# Side-chain recognition between a nanobody and a cupin protein

The target is a cupin type-2 domain-containing protein from Planctomycetes bacterium GWC2_45_44.

Target sequence: MIINHESTAPTIEVTGQFARKLTVLLSPALNPELTSLAAGLSILPPASKSDGHLHSEGEMFYVVSGKGQISVGDEQEDVLPGSAVWGPPHVYHQIINNGKDTLRVLWVLCPPGREVDIIKKSYEQNK

Starting nanobody, numbered sequentially along the chain: QVQLVESGGGLVQAGGSLRLSCAASGSISSALFIGWYRQAPGKQRELVAAIVITGYIYYADSVKGRFTLSRDNAKNTVYLQMNSLKPEDTAVYYCNVLKDDDYWGQGTQVTVSS

Folding the sequences together gives this model.
């Protein structure tokens, strides 16, 4: 069994207009026996948004708490706790907190890989 | 302080192979992260392959099955074996080692002609 908690997991703080906290909970880079996915949290304060990204991994988002919007390609939809969103490989996506509360989103990467950069940055920030 | 010197780049035909080497002036055995990045003209630098302190080896999806990352701790050297090269692999390749600081090489050009 692999079990990790957000309070001790690799975490980075992004500042500026894309201010948010990114935490990697599950990754092959943390536990090499895990091969199929990576998972973590994106925690956005009010009036913040993720920087838009393209990557080769498919990504699922699940809204844990708060509300906002998620963009996938040309589509943008309101999301609330319990919403699940699929972002296909190579399609632009962005998380937007246009609400008044913190937006907490679980992300899952299939396959894993993109999160390795977050883990590296967490090592840099904790030096 | 660690200095990193890349070698093994050059011009190669599509389908060919190159082996990049990165010689470190100090020990790499305790590194938190060892890897190769690449940057094509007009593009952002991207992670190609890395060894994380846990022993996990990451490969970007675009190079999986074609590139093999390895290291020789006795020689303080990191290798990137690049097989089945494509024109899309054309870039400057950078060695990176994260220890007490974040060390970067100056880069080596890889050019793959069709």
């Amino acid at each position: 069994m692999i079990i990790n908690h957000e309070s001790t997991a690799p975490t980075i703080e992004v500042t500026g207009q894309f201010a948010r906290k990114l935490t990697v909970l599950l990754s092959p880079a943390l536990n090499p026996e895990l091969t199929s996915l990576a998972a973590g949290l994106s925690i956005l304060p009010p009036a913040s948004k993720s920087d838009g990204h393209l990557h080769s991994e498919g990504e699922m988002f699940y809204v844990v708490s708060g509300k906002g919007q998620i963009s996938v390609g040309d589509e943008q939809e309101d999301v609330l706790p319990g919403s699940a969103v699929w972002g296909p490989p190579h399609v632009y996506h962005q998380i937007i907190n246009n609400g008044k509360d913190t937006l907490r989103v679980l992300w899952v990467l299939c396959p894993p890989g993109r999160e390795v950069d977050i883990i590296k940055k967490s090592y840099e920030q904790n030096k | 302080q660690v200095q990193l010197v890349e070698s093994g780049g050059g011009l190669v035909q599509a389908g060919g192979s190159l082996r990049l080497s990165c010689a470190a002036s100090g020990s790499i055995s305790s590194a938190l992260f060892i890897g190769w990045y690449r940057q094509a003209p007009g593009k952002q630098r991207e992670l190609v392959a890395a060894i994380v302190i846990t022993g996990y080896i990451y490969y970007a999806d675009s190079v999986k099955g074609r590139f093999t990352l390895s290291r020789d701790n006795a020689k303080n050297t990191v290798y990137l074996q690049m097989n089945s090269l494509k024109p899309e692999d054309t870039a400057v390749y950078y060695c990176n080692v994260l220890k007490d600081d974040d060390y970067w090489g100056q880069g080596t050009q890889v050019t793959v002609s069709s």

All structures and changes in binding described here come from computation, not measurement.

## 1. Binder position 98

With aspartate in place of Leu98, the binder is predicted to grip the target less well. In the parent sequence, the best design so far, this CDR3 leucine rests against the target's Tyr123, Glu124 and Lys127. Aspartate trades that packing for salt bridges to the target's Lys120 and Lys127, while the binder's Val52 settles against target Ala29. The new carboxylate also lies near the like charge of Glu124, and this repulsion, together with the lost packing, may outweigh the salt bridges.

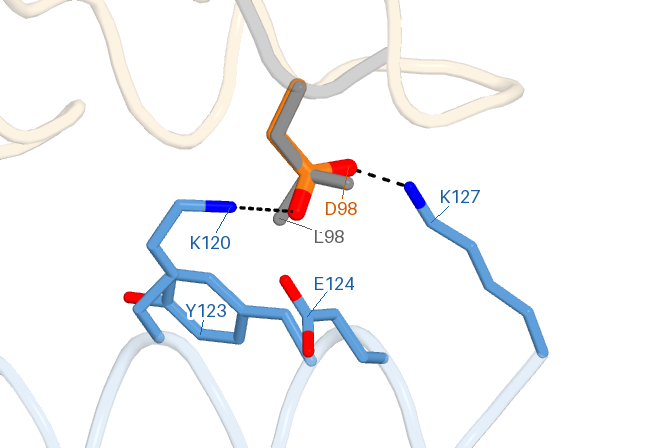
Aspartate in place of Leu98 beside target Lys120, Tyr123, Glu124 and Lys127, with the old side chain gray, the new one orange and the target's residues blue. The close-ups each come from a single predicted structure, whose polar contacts are dashed; the text follows the consensus of the predictions, so the two can differ.

## 2. Binder position 33

Leucine in place of Phe33 likely disfavors complex formation, and by a wide margin. The CDR1 phenylalanine lies against the target's Lys120, whereas the leucine candidate yields no reliable model of the complex. A flat aromatic face suits the long hydrocarbon stem of a lysine, and a smaller, branched side chain may be a poor substitute.

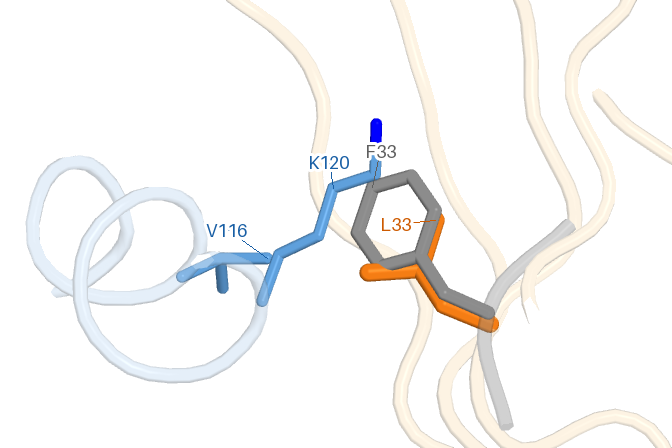
Leucine in place of Phe33, shown with target Val116 and Lys120.

## 3. Binder position 96

With the parent sequence as the baseline, lysine in place of Asn96 sharply lowers predicted affinity. This CDR3 asparagine forms a hydrogen bond with the target's Lys120, and with lysine the binder cannot be placed with confidence. The edit replaces a short hydrogen-bond acceptor with a long, positive side chain, probably an unwelcome neighbor for another lysine.

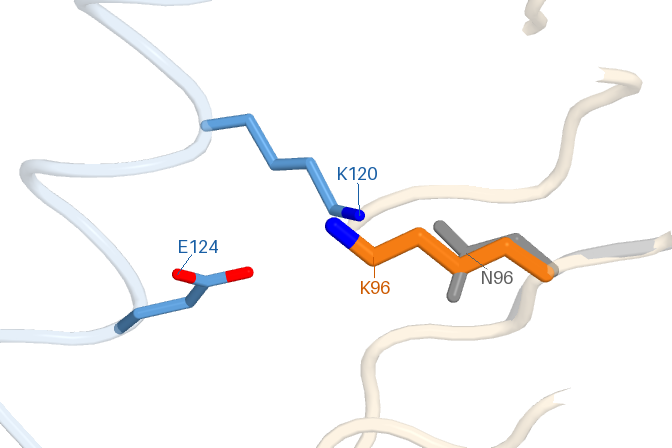
Lysine in place of Asn96, overlaid on the parent's pose, with target Lys120 and Glu124.

## 4. Binder position 99

The candidate with glycine in place of Lys99 is expected to associate with the target about as readily as the parent sequence. Both residues only graze the target's Lys127. Since the whole side chain can go with little effect, it seems to contribute little to recognition. The parent keeps its lysine.

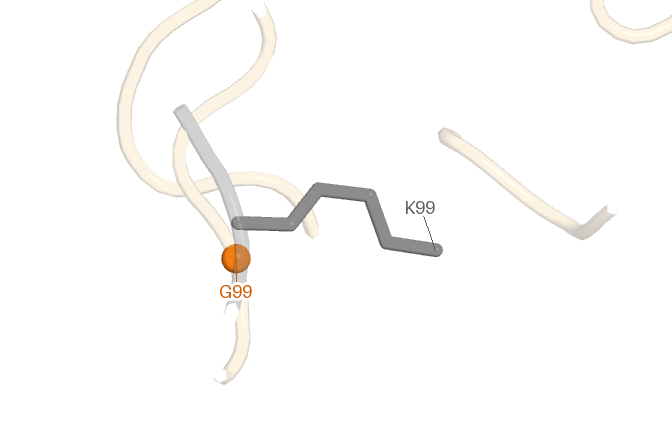
Glycine in place of Lys99, with no target residue near enough to be drawn.

## 5. Binder position 56

Compared with the parent sequence, asparagine in place of Tyr56 gives much weaker predicted binding. The CDR2 tyrosine covers Pro28 and Ala29 in a target loop. Asparagine instead makes a hydrogen bond to the backbone of Leu30 and touches Pro32 in the same loop.

The effects spread. The binder's Thr54 loses its hydrogen bond to the Ala29 backbone and its contact with Leu30, while the binder's Phe33 and Ile53 gain packing on target Val116 and Tyr123, respectively, and its Tyr37 gains a hydrogen bond to target Asp117. The aromatic ring may hold CDR2 in register on the loop, a role for which the new contacts apparently do not compensate.

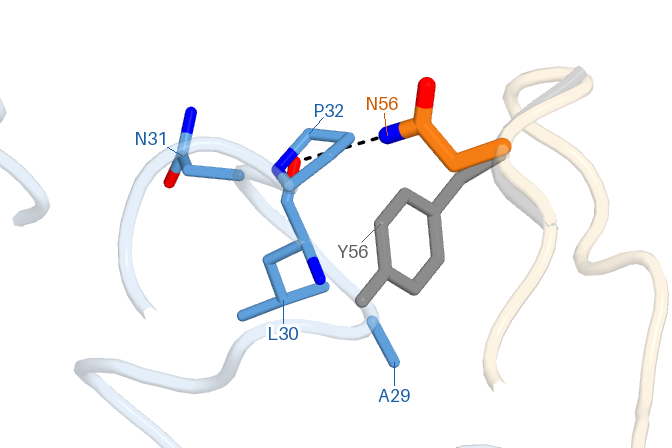
Asparagine in place of Tyr56, with the parent overlaid on the new pose, beside target Ala29, Leu30, Asn31 and Pro32.

## 6. Binder position 102

With leucine in place of Asp102, the binder's modelled grip on the target is far worse. This CDR3 aspartate forms a salt bridge with the target's Lys120, although it also lies near the negative Glu124. The leucine candidate has no dependable bound structure. Removing the charge should relieve the repulsion, so the result suggests that pairing with Lys120 matters more.

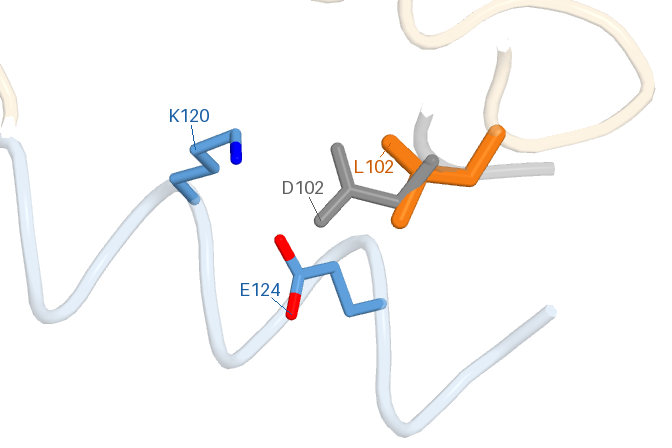
Leucine in place of Asp102, shown with target Lys120 and Glu124.

## 7. Binder position 100

Glutamate in place of Asp100 likely leaves complex formation about unchanged. Either side chain sits at the edge of CDR3's footprint, making only glancing contact with the target's Lys127. The edit preserves the negative charge, and the extra methylene seems to be easily accommodated. Aspartate stays in the parent sequence.

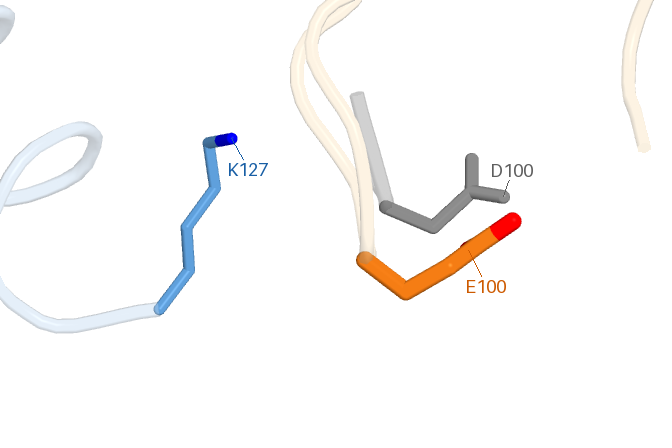
Glutamate in place of Asp100, shown with target Lys127.

## 8. Binder position 100

Against the baseline of the parent sequence, leucine in place of Asp100 greatly lowers computed affinity. Where aspartate merely brushes the target's Lys127, the leucine forms a hydrogen bond to it through its own backbone, and the binder's Val52 gains contact with target Tyr123. These contacts do not explain the loss. Because glutamate is tolerated, a negative or at least polar side chain may matter here, perhaps for the shape of CDR3 or for longer-range attraction to the target's lysines.

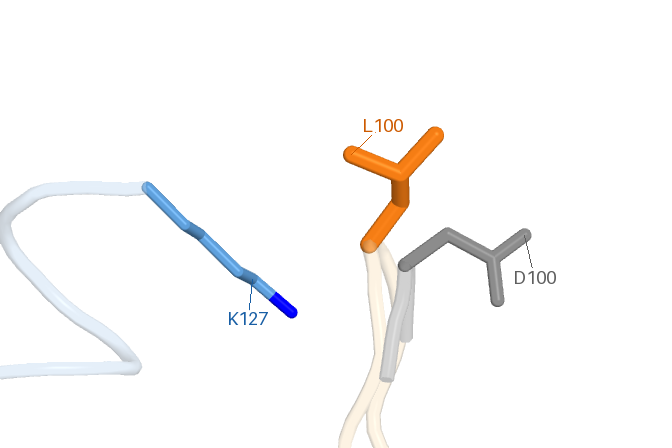
Leucine in place of Asp100, shown with target Lys127.

## 9. Binder position 54

The candidate with tryptophan in place of Thr54 is predicted to associate far less readily than the parent sequence. This CDR2 threonine forms a hydrogen bond to the backbone of the target's Ala29 and nestles among Ala29, Leu30 and Pro32. With tryptophan, no trustworthy pose emerges. The bulky indole probably cannot fit so close to the loop or reproduce the bond made by the small threonine.

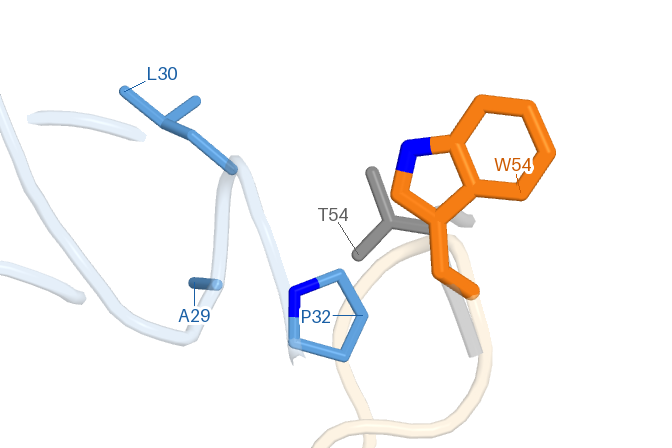
Tryptophan in place of Thr54, shown with target Ala29, Leu30 and Pro32.

## 10. Binder position 52

Set beside the parent sequence, phenylalanine in place of Val52 gives much stronger predicted binding. The CDR2 valine scarcely reaches the target's Ala29, Val116 and Tyr123. Phenylalanine packs against Ala29 in the loop and against Val116 and Ile119 in a helix, and the binder's Tyr56 extends its contact to target Pro32. The ring appears to fill a nonpolar space between loop and helix that valine leaves largely empty. This candidate becomes the parent sequence.

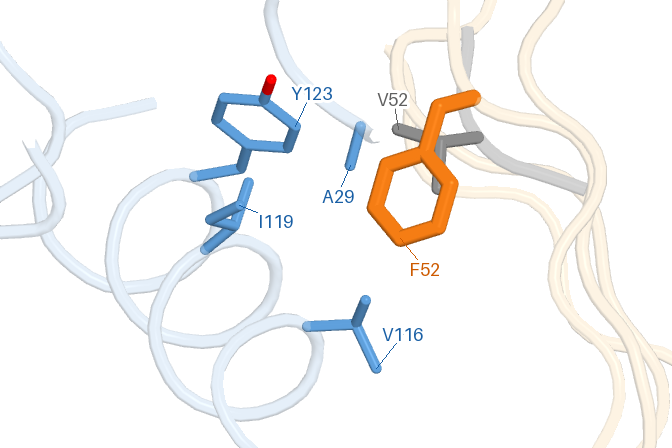
Phenylalanine in place of Val52, shown with target Ala29, Val116, Ile119 and Tyr123.

## 11. Binder position 96

With glutamine in place of Asn96, the binder is expected to hold the target much less firmly. Both amides form a hydrogen bond with the target's Lys120, so the contacts alone do not account for the difference. Glutamine and lysine are both longer than asparagine and both fare badly, which suggests that the site calls for a short side chain.

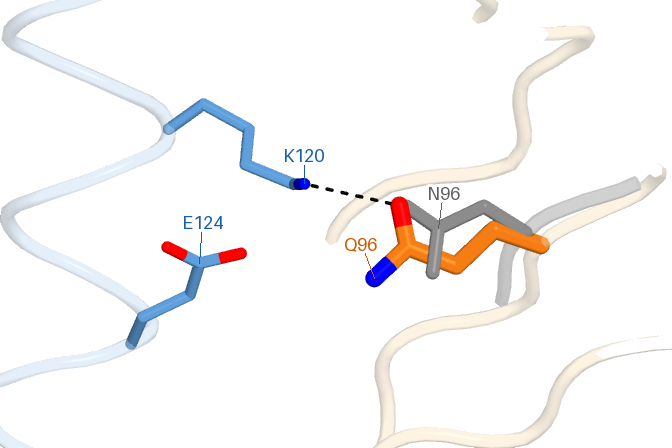
Glutamine in place of Asn96, shown with target Lys120 and Glu124.

## 12. Binder position 33

Methionine in place of Phe33 is likely to disfavor complex formation strongly. It packs against the target's Lys120 just as phenylalanine does, so no lost partner explains the result. Taken with the leucine candidate, it implies that hydrophobicity is not enough. The position may need a rigid aromatic face, which can also interact favorably with a lysine's positive charge.

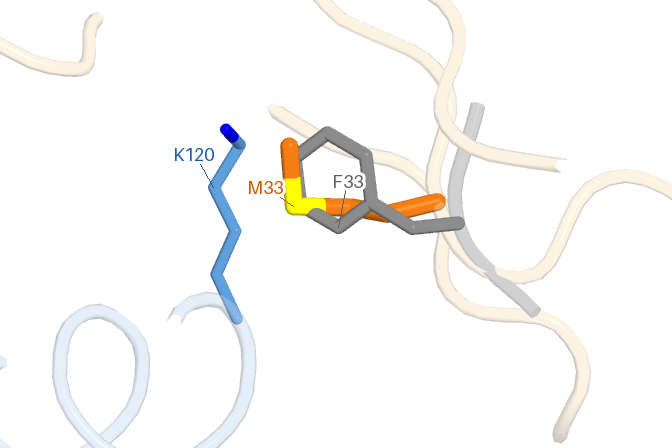
Methionine in place of Phe33, shown with target Lys120.

## 13. Binder position 98

Taking the parent sequence as the baseline, alanine in place of Leu98 keeps predicted affinity at about the same level. Leucine here contacts the target's Tyr123 and Glu124, whereas alanine touches Lys120. Elsewhere, the binder's Phe33 gains contact with Tyr123, and its framework Tyr37 loses a hydrogen bond to Lys120.

Leucine's packing thus seems modest in value or readily replaced, which points to charge as the more likely cause of aspartate's earlier setback. The edit is not carried forward.

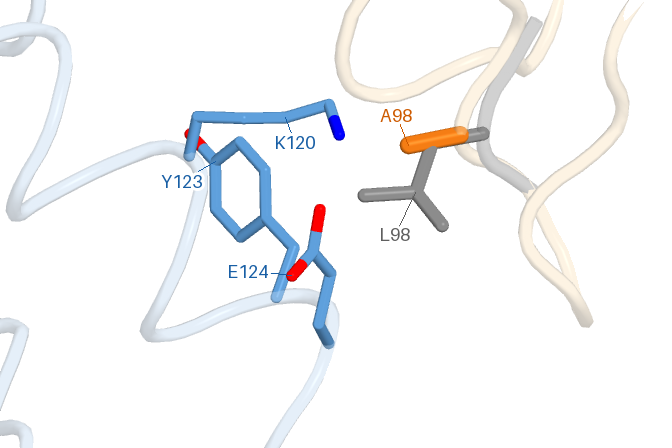
Alanine in place of Leu98, shown with target Lys120, Tyr123 and Glu124.

## 14. Binder position 98

The candidate with phenylalanine in place of Leu98 is predicted to associate more readily than the parent sequence. The ring keeps leucine's contacts with the target's Tyr123 and Glu124 and also reaches Lys127. Again the binder's Phe33 gains Tyr123 and its Tyr37 loses the bond to Lys120. Since alanine brings those same shifts without benefit, the gain plausibly comes from the ring itself, a broad, uncharged surface laid along the helix. This edit joins Phe52 in the parent sequence.

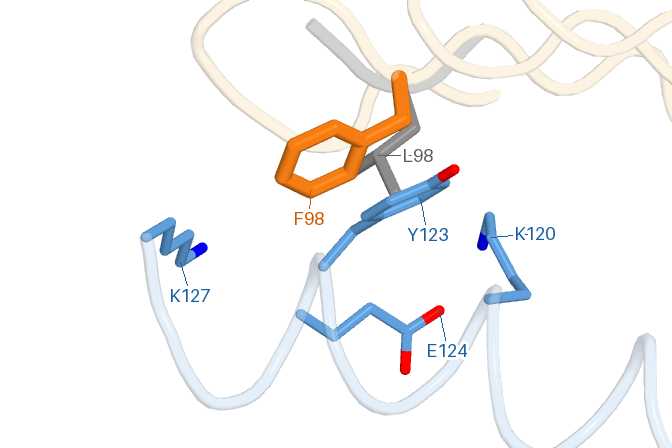
Phenylalanine in place of Leu98, shown with target Lys120, Tyr123, Glu124 and Lys127.

## 15. Binder position 52

Relative to the parent sequence, tyrosine in place of Phe52 gives far weaker computed binding. Phenylalanine sits against the target's Ala29, Val116 and Ile119, while the tyrosine candidate produces no convincing complex. The only addition is a hydroxyl group, which may be too bulky for the space or may lack a hydrogen-bond partner among these nonpolar side chains.

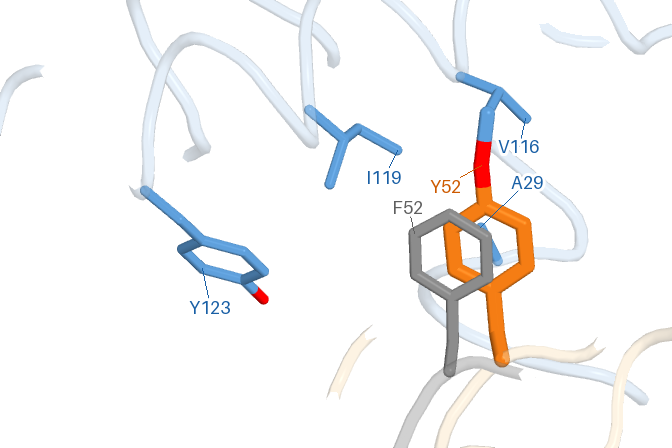
Tyrosine in place of Phe52, shown with target Ala29, Val116, Ile119 and Tyr123.

## 16. Binder position 102

With tyrosine in place of Asp102, the binder is predicted to grip the target far less well. Tyrosine cannot form aspartate's salt bridge to the target's Lys120, and the bound arrangement becomes uncertain. Leucine and tyrosine are both larger and uncharged, so the position probably depends on the negative charge, the compact shape, or both.

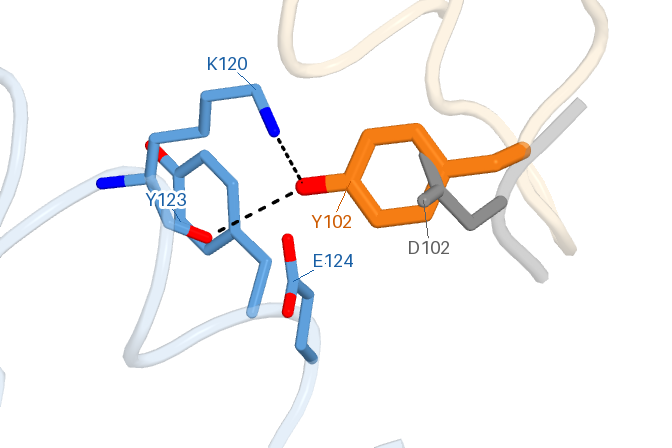
Tyrosine in place of Asp102, shown with target Lys120, Tyr123 and Glu124.

## The resulting design and what the target favors

The best design is candidate 14, with phenylalanine in place of both Val52 and Leu98. It is predicted to bind far better than the starting nanobody, and its interface is modelled with confidence.

Final sequence: QVQLVESGGGLVQAGGSLRLSCAASGSISSALFIGWYRQAPGKQRELVAAIFITGYIYYADSVKGRFTLSRDNAKNTVYLQMNSLKPEDTAVYYCNVFKDDDYWGQGTQVTVSS

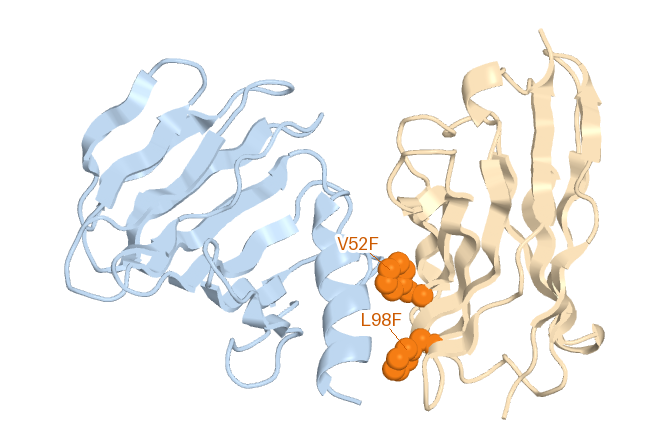
The whole final complex, with the target pale blue, the binder pale orange and the side chains of binder Phe52 and Phe98 as orange spheres.

The predictions favor a binder that surrounds the target's Lys120 with an aromatic ring at position 33, a short amide at 96 and a carboxylate at 102. Along the same helix, they favor phenylalanine at 98 against target Tyr123, Glu124 and Lys127, with the binder's Leu32 and Phe33 also resting on Tyr123.

In CDR2, the preference is for phenylalanine at 52 against the nonpolar patch of target Ala29, Val116 and Ile119. The target loop from Pro28 to Pro32 is best served by the small, hydrogen-bonding Thr54 and the aromatic Tyr56 of the binder. The final model also has binder Tyr58 on target Gly113 and Val116, binder Asp61 hydrogen-bonded to target Ser56 though near the like-charged Glu57, and binder Asp101 paired with target Lys127, but no candidate tests these positions.

Binder position 99 tolerates loss of its side chain, while 100 appears to prefer an acidic residue. The predictions argue against a hydroxyl on the ring at 52, bulk at 54, longer side chains at 96, a negative charge at 98, loss of the ring at 33 or 56, and large uncharged residues at 100 or 102.